The target is a site-specific, adenine-specific DNA methyltransferase, or possibly one domain of it. Its site combines a hydrophobic helical surface, edged with charged residues, and neighboring strands bearing several histidines.

Target sequence: MNNINKLLILFEQFAYTQNEAAALNDFLDYFLLAFRYHETAEEQKRALETLINHPKRELLSKMLIEVGELSENFNDPLGDLYETLISKGRNGQFFTPGPITDLLTALVYDSNAKQGDMVLDPACGSGRMLLSAAKRNRHQLFYGADIDPLCCKMALMNMLLHSLTGEIAHMDSLSNKFFKGYVIGTVLLNGHHHPYYKPFTDPEQSRIWLRSKENLSQEAVTDPSESMRQPSERGVQGNLFDEL

The starting design is a 67-residue, three-helix minibinder: MIDDWLDELMKTNPDWIFLAGLIKLLEQADKIEKNDDDDEDKEEFKKIKDRLLEFRQKVLDEIKKEE

Predicted complex (target, then binder):
Amino acid sequence: MNNINKLLILFEQFAYTQNEAAALNDFLDYFLLAFRYHETAEEQKRALETLINHPKRELLSKMLIEVGELSENFNDPLGDLYETLISKGRNGQFFTPGPITDLLTALVYDSNAKQGDMVLDPACGSGRMLLSAAKRNRHQLFYGADIDPLCCKMALMNMLLHSLTGEIAHMDSLSNKFFKGYVIGTVLLNGHHHPYYKPFTDPEQSRIWLRSKENLSQEAVTDPSESMRQPSERGVQGNLFDEL
Amino acid sequence: MIDDWLDELMKTNPDWIFLAGLIKLLEQADKIEKNDDDDEDKEEFKKIKDRLLEFRQKVLDEIKKEE
């Protein structure tokens, strides 16, 4: 029920003259660059310079502030924005509304869950079920998968906004076809958890991708990584943000 | 002075220290662009940027310790 009108106005200004899905992807990539793991101080400096020098920096910073404010209490303004932009009949019903998601999570959530227990949503969308589970106990491992790469980025941003640890996978959960993953970690520094993420393309690194017993002994017969590379590797404009 | 603004960010939203610092840096960059080479604004920008990079290096060092 949070009013996203201010965010929508800012987004429409940001998206002026471009496809709205591409604009949303660009906004998500801007945020995600800030939290990407970098091996070196020089890489961190280059990433920060990229953020500073963005031609729409002023709009992006206002959008970041608005998303941050709307995300309190595990609300999902990204999912609300996405539904508003593309749900005008083009894609039909797309997300379980937040209150219904809270109910479904409560029905399956183990109230005695220990720290380190796992939550998995194999068709996570923007991650609303993961947020609902985190609202009850944020000290778990959270795993989400979706076939839509834009949904994966929204879920990743939502996890980073709330310092949730786990993985988001761009994959087809029904066929087990893997395209790309994002492992999310946190570190404790001065009493606070600080999130980061690492992208990867090797399905063997994923906790979500299912291995068969036969594939472990006969990897030379088939190369599953070859069939999974093409969709996740070809983002010309997003190549800086999608690599490493 | 630089420590003061970081301390204020930690009081308001400790889970978002880096994001809040980034937003402050972006706003300072916009201020410089609008205000024609003000030396004080440029010095403040450099201080915020240096402090933010120092913070991220501490985070990176902690990540590597856990590996």

All structures and binding effects here are model predictions, not experimental findings. Mutations are always in the binder, and each mutant is built on and compared with the reference, the best design so far.

## Mutant 1: Leu19Met + Glu62Lys

Leu19, in binder helix 2, packs against target Phe31; Glu62, in helix 3, lies against target Val187. The Leu19Met + Glu62Lys variant is predicted to lose much of its affinity. The model cannot place it reliably, and the two mutations' effects cannot be separated.

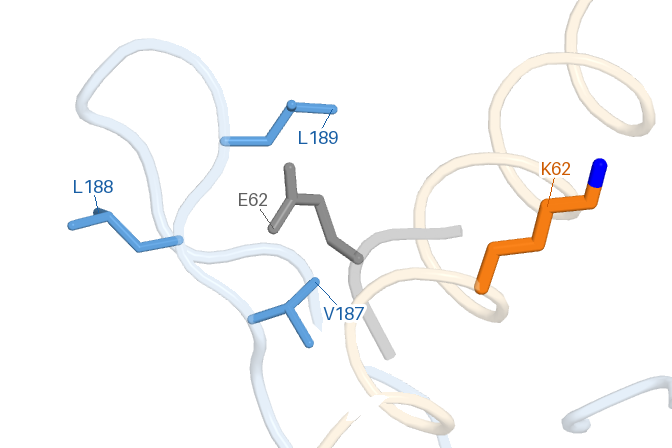
Glu62Lys, overlaid on the reference pose near target Val187, Leu188 and Leu189, with the old side chain gray, the new one orange and target residues blue. Each close-up shows one of several predicted models, with close polar atoms joined by dashes; the text follows the consensus of the predictions, so the two can differ.

## Mutant 2: Arg56Phe

Arg56, in helix 3, only grazes target Ala34, Arg36 and Gln44. With Arg56Phe, binding drops, per the model. The ring packs against target Gln44, but a rigid, nonpolar group may suit this partly polar spot less well than flexible arginine.

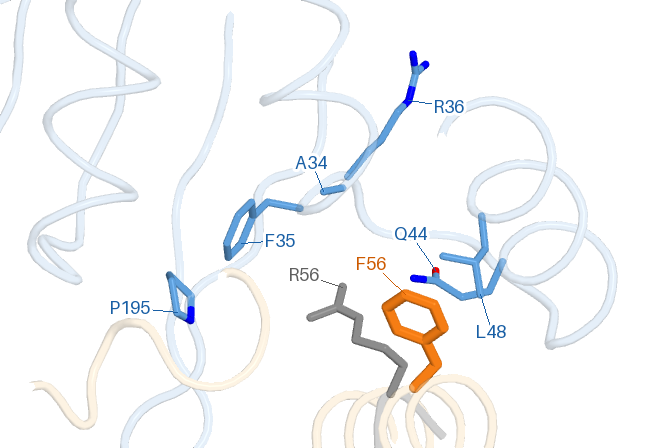
Arg56Phe with target Ala34, Arg36 and Gln44.

## Mutant 3: Leu22Ile + Glu43Lys

Leu22, in helix 2, rests on target Leu51, while Glu43, in helix 3, has no stable target contact. The modelled interaction of this mutant loses strength against the reference. Ile22 meets target Ala34 instead, and binder residues 26, 29 and 30 lose packing contacts. Isoleucine's branch near the backbone may shift the helix, though Glu43Lys could contribute.

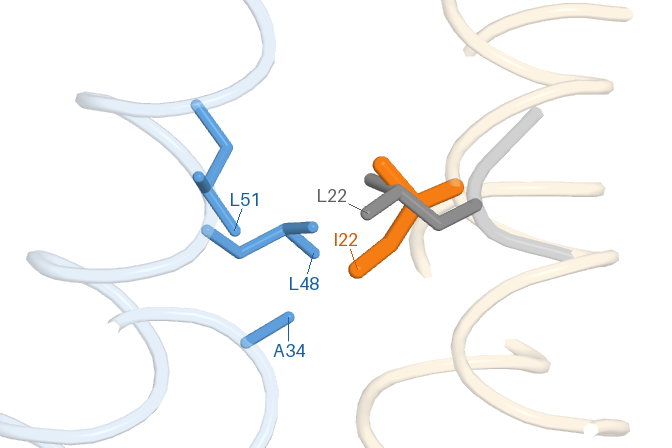
Leu22Ile with target Ala34, Leu48 and Leu51.

## Mutant 4: Glu62Asn

Glu62, the neighbor of target Val187, now changes alone. The binder bearing Glu62Asn is predicted to engage the target far less tightly than the reference does. No dependable pose emerges. Glutamate's length or charge may matter, but its packing contact hardly explains so large an effect.

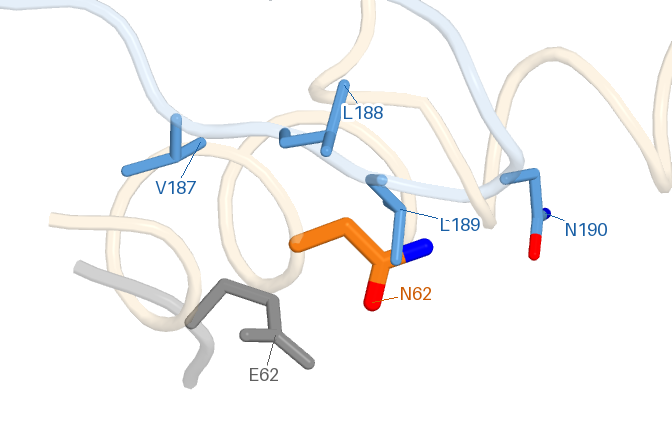
Glu62Asn, overlaid on the reference pose near target Val187 and Leu189.

## Mutant 5: Ala29Gln + Phe55Lys

Ala29, in helix 2, sits against target Arg57, and Phe55, in helix 3, against target His194. The binder with both mutations is predicted to underperform the reference by a wide margin. Its placement is uncertain; crowding at position 29 or the new charge at 55 could be responsible.

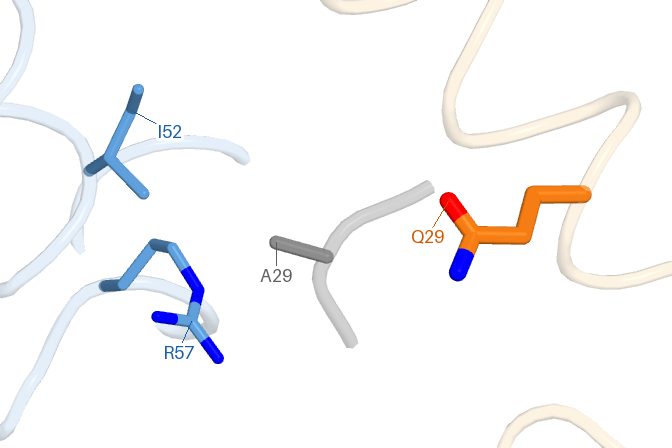
Ala29Gln, overlaid on the reference pose near target Ile52 and Arg57.

## Mutant 6: Leu19Tyr

Leu19 has target Phe31 as its packing partner. For Leu19Tyr, the computed verdict is a gain. Tyrosine keeps that contact, reaches target Phe35, Leu64 and Leu161, and hydrogen-bonds to the Leu64 backbone. Binder Asp15 also picks up target His193. The ring probably fills hydrophobic space that leucine leaves empty, while the hydroxyl finds a polar partner. This mutant becomes the reference.

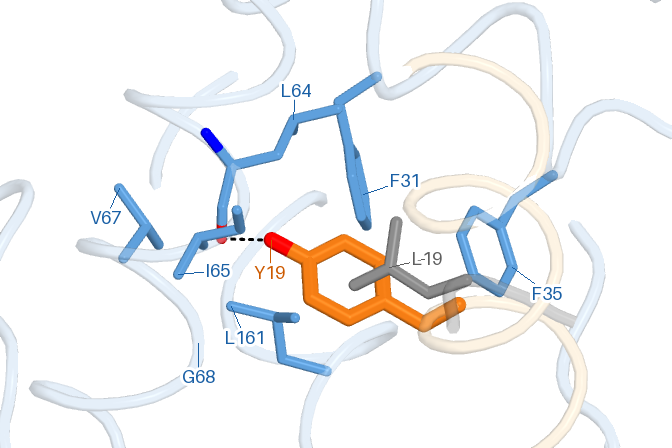
Leu19Tyr with target Phe31, Phe35, Leu64 and Leu161.

## Mutant 7: Leu22Val

Leu22 still packs against target Leu51. The Leu22Val variant loses predicted affinity. Valine merely brushes target Ala34, Leu48 and Leu51, and binder Asp15 lets go of target His193. Both valine and isoleucine branch at the first side-chain carbon, which suggests that leucine's more distant branch fits this patch better.

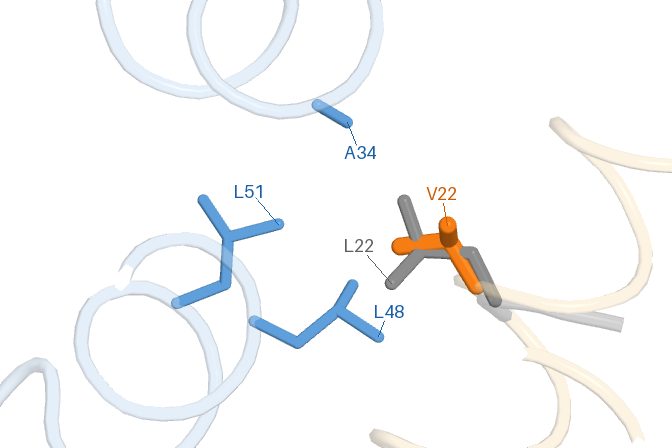
Leu22Val with target Ala34, Leu48 and Leu51.

## Mutant 8: Glu62Lys + Glu66Gln

Glu62 contacts target Val187, and Glu66, a turn further along helix 3, lightly touches target Thr186 and Val187. With these mutations, binding falls sharply, per the model. No reliable pose is found. The result fits a need for Glu62, although the effect of Glu66Gln is not isolated.

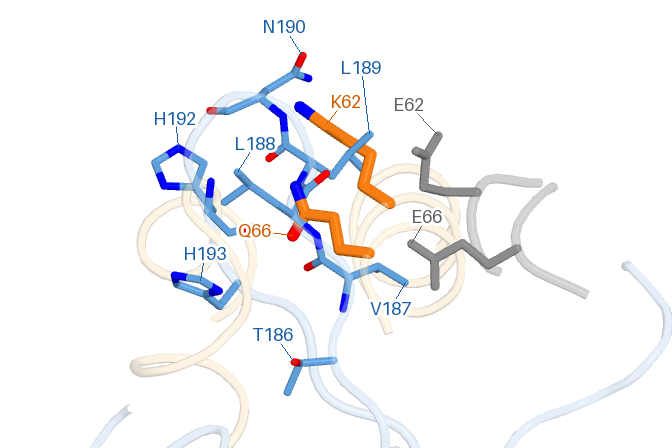
Glu62Lys + Glu66Gln, overlaid on the reference pose near target Thr186, Val187 and Leu189.

## Mutant 9: Ala29Met

Ala29 lies against target Arg57, which forms salt bridges with binder Asp30 and Glu33. The interaction made by the Ala29Met variant is predicted to be far weaker than the reference's. Methionine still packs on Arg57, and binder Asp15 loses its hydrogen bond to target His193. These changes scarcely account for the size of the loss, but alongside Ala29Gln they suggest little room for a long side chain.

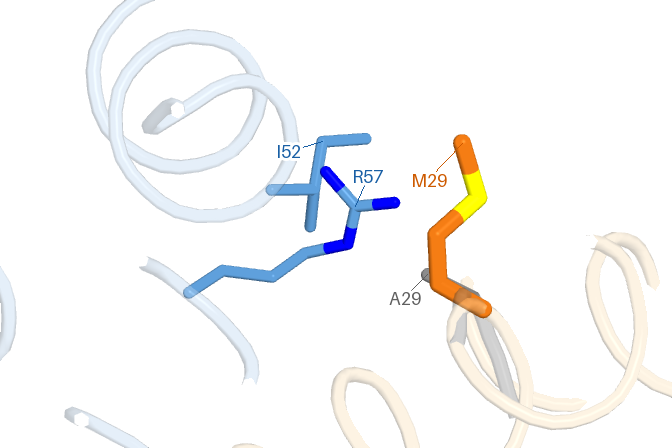
Ala29Met with target Ile52 and Arg57.

## Mutant 10: Phe55Glu + Glu62Ser

In the current reference, Phe55 covers target Leu189 and His194, and Glu62 meets target Val187. The binder bearing both mutations is expected to engage the target much less tightly. The model settles on no convincing pose. Every mutant lacking Glu62 has behaved this way, so Phe55Glu need not be the cause.

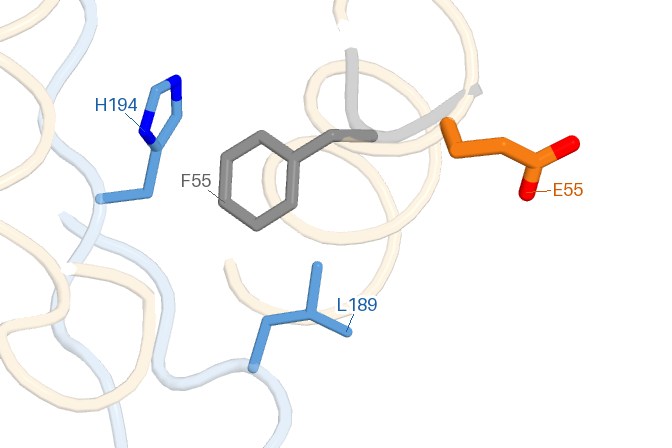
Phe55Glu, overlaid on the reference pose near target Leu189 and His194.

## Mutant 11: Ile23Phe + Arg56Trp

Ile23, in helix 2, packs against target Leu64 and Ile65; Arg56 makes only glancing contacts, including target Phe35 and Gln44. The binder with these mutations underperforms the reference in the prediction. Phe23 adds target Ser61, and Trp56 spreads across target Ala34, His38, Gln44, Ala47 and Leu48. However, binder Tyr19 loses target Leu161 and trades its hydrogen bond to Leu64 for one to Phe31. The added bulk may displace well-fitted neighbors, so more contact need not mean a better interface.

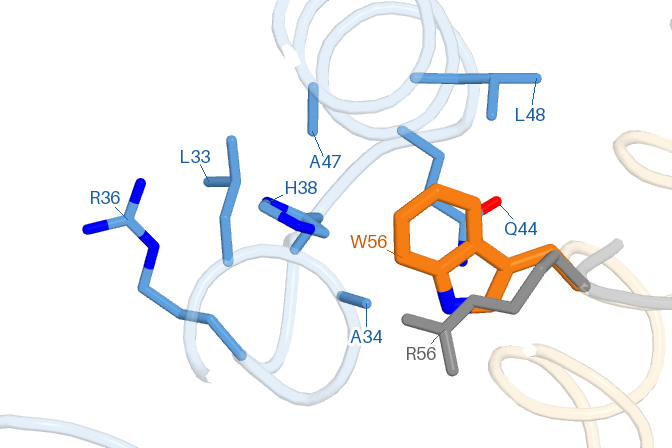
Arg56Trp with target Ala34, His38, Gln44, Ala47 and Leu48.

## Mutant 12: Met10Ser

Met10, in helix 1, touches target His192 in the starting design but has no lasting contact in the current reference. The computed verdict on Met10Ser is neutral. Serine also stays clear of the target, which probably explains the tolerance. Elsewhere, binder Glu62 gains target Leu189, while binder Glu67 loses its salt bridge to target Lys198. The reference stays.

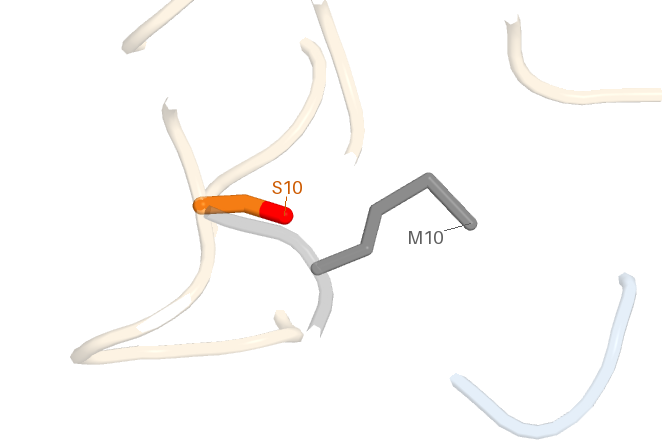
Met10Ser, with the old binder overlaid on the new pose and no target residue near enough to draw.

## Mutant 13: Pro14Ala

Pro14, in the loop before helix 2, leans on target His192. The Pro14Ala variant roughly keeps its predicted affinity. The backbones of binder Ala14 and Met10 now hydrogen-bond to His192, perhaps compensating for the missing proline ring. The mutation is not carried forward.

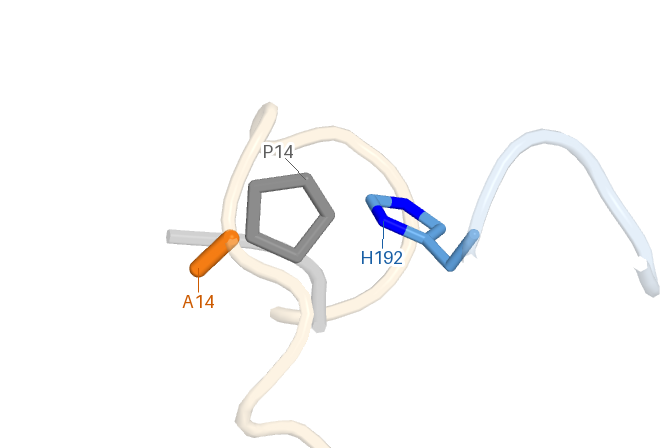
Pro14Ala with target His192.

## Mutant 14: Pro14Ser + Phe55Ser

Pro14 packs against target His192, and Phe55 against target Leu189 and His194. With both replaced by serine, binding rises, per the model. Each serine only skims those partners, but binder Trp5 gains packing on target Gly68 and a hydrogen bond to target Glu72, and binder Asn13 hydrogen-bonds to His192. Smaller side chains may let helix 1 and its loop settle against the target, though neither mutation can be credited alone. This mutant becomes the reference.

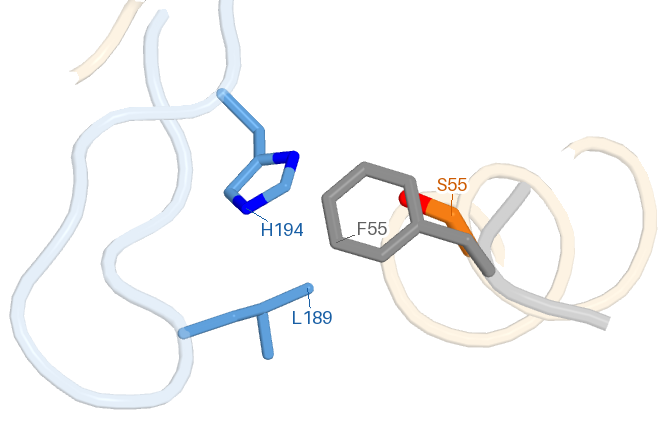
Phe55Ser with target Leu189 and His194.

## Mutant 15: Asp3Val

Asp3, near the binder's N-terminus, has no persistent target contact. The modelled interaction of the Asp3Val variant keeps about the strength of the reference. Valine makes no stable contact either, and binder Asn13 loses target His192 at little apparent cost. The reference is retained.

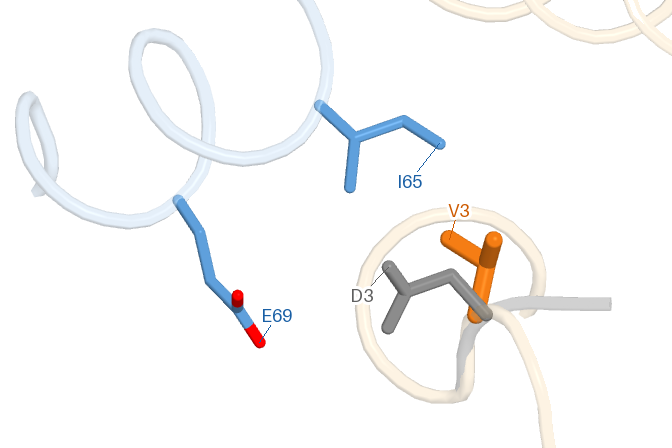
Asp3Val with target Ile65 and Glu69.

## What the target wants

The best design is mutant 14, carrying Pro14Ser + Leu19Tyr + Phe55Ser. It is predicted to bind far better than the start, with a confidently modelled interface.

Final sequence: MIDDWLDELMKTNSDWIFYAGLIKLLEQADKIEKNDDDDEDKEEFKKIKDRLLESRQKVLDEIKKEE

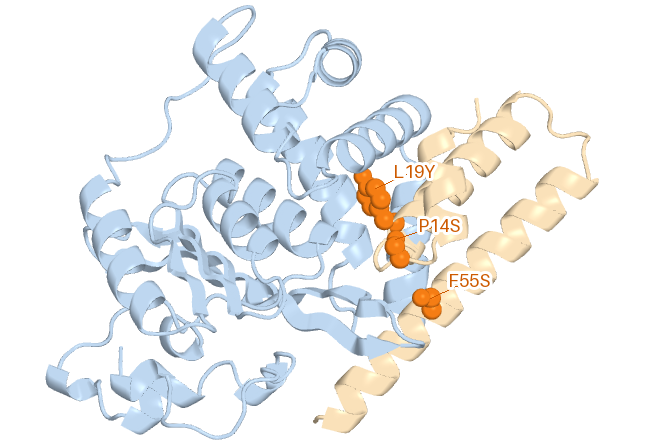
The final complex, with the target pale blue, the binder pale orange and the side chains that differ from the start as orange spheres.

The predictions favor a closely fitted hydrophobic face on binder helix 2. Position 19 prefers tyrosine, which packs among target Phe31, Phe35, Leu64 and Leu161 and bonds to the Leu64 backbone. Position 22 prefers leucine against target Leu51, and position 29 a small alanine beside target Arg57. On helix 3, the predictions favor keeping Glu62 by target Val187, and Arg56, which in the final design hydrogen-bonds to the backbone of target Phe35 and Pro195.

Binder Trp16, Phe18, Leu25, Leu26, Leu53, Leu60 and Ile63 supply further packing, and salt bridges line the edges, including binder Asp15 with target Arg138 and binder Asp30 and Glu33 with target Arg57. None of these positions is tested by mutation.

Serines at binder positions 14 and 55 are favored as a pair, while positions 3 and 10 tolerate the changes tried. The predictions argue against replacing Glu62, lengthening residue 29, placing valine or isoleucine at 22, or putting a large aromatic ring at 56.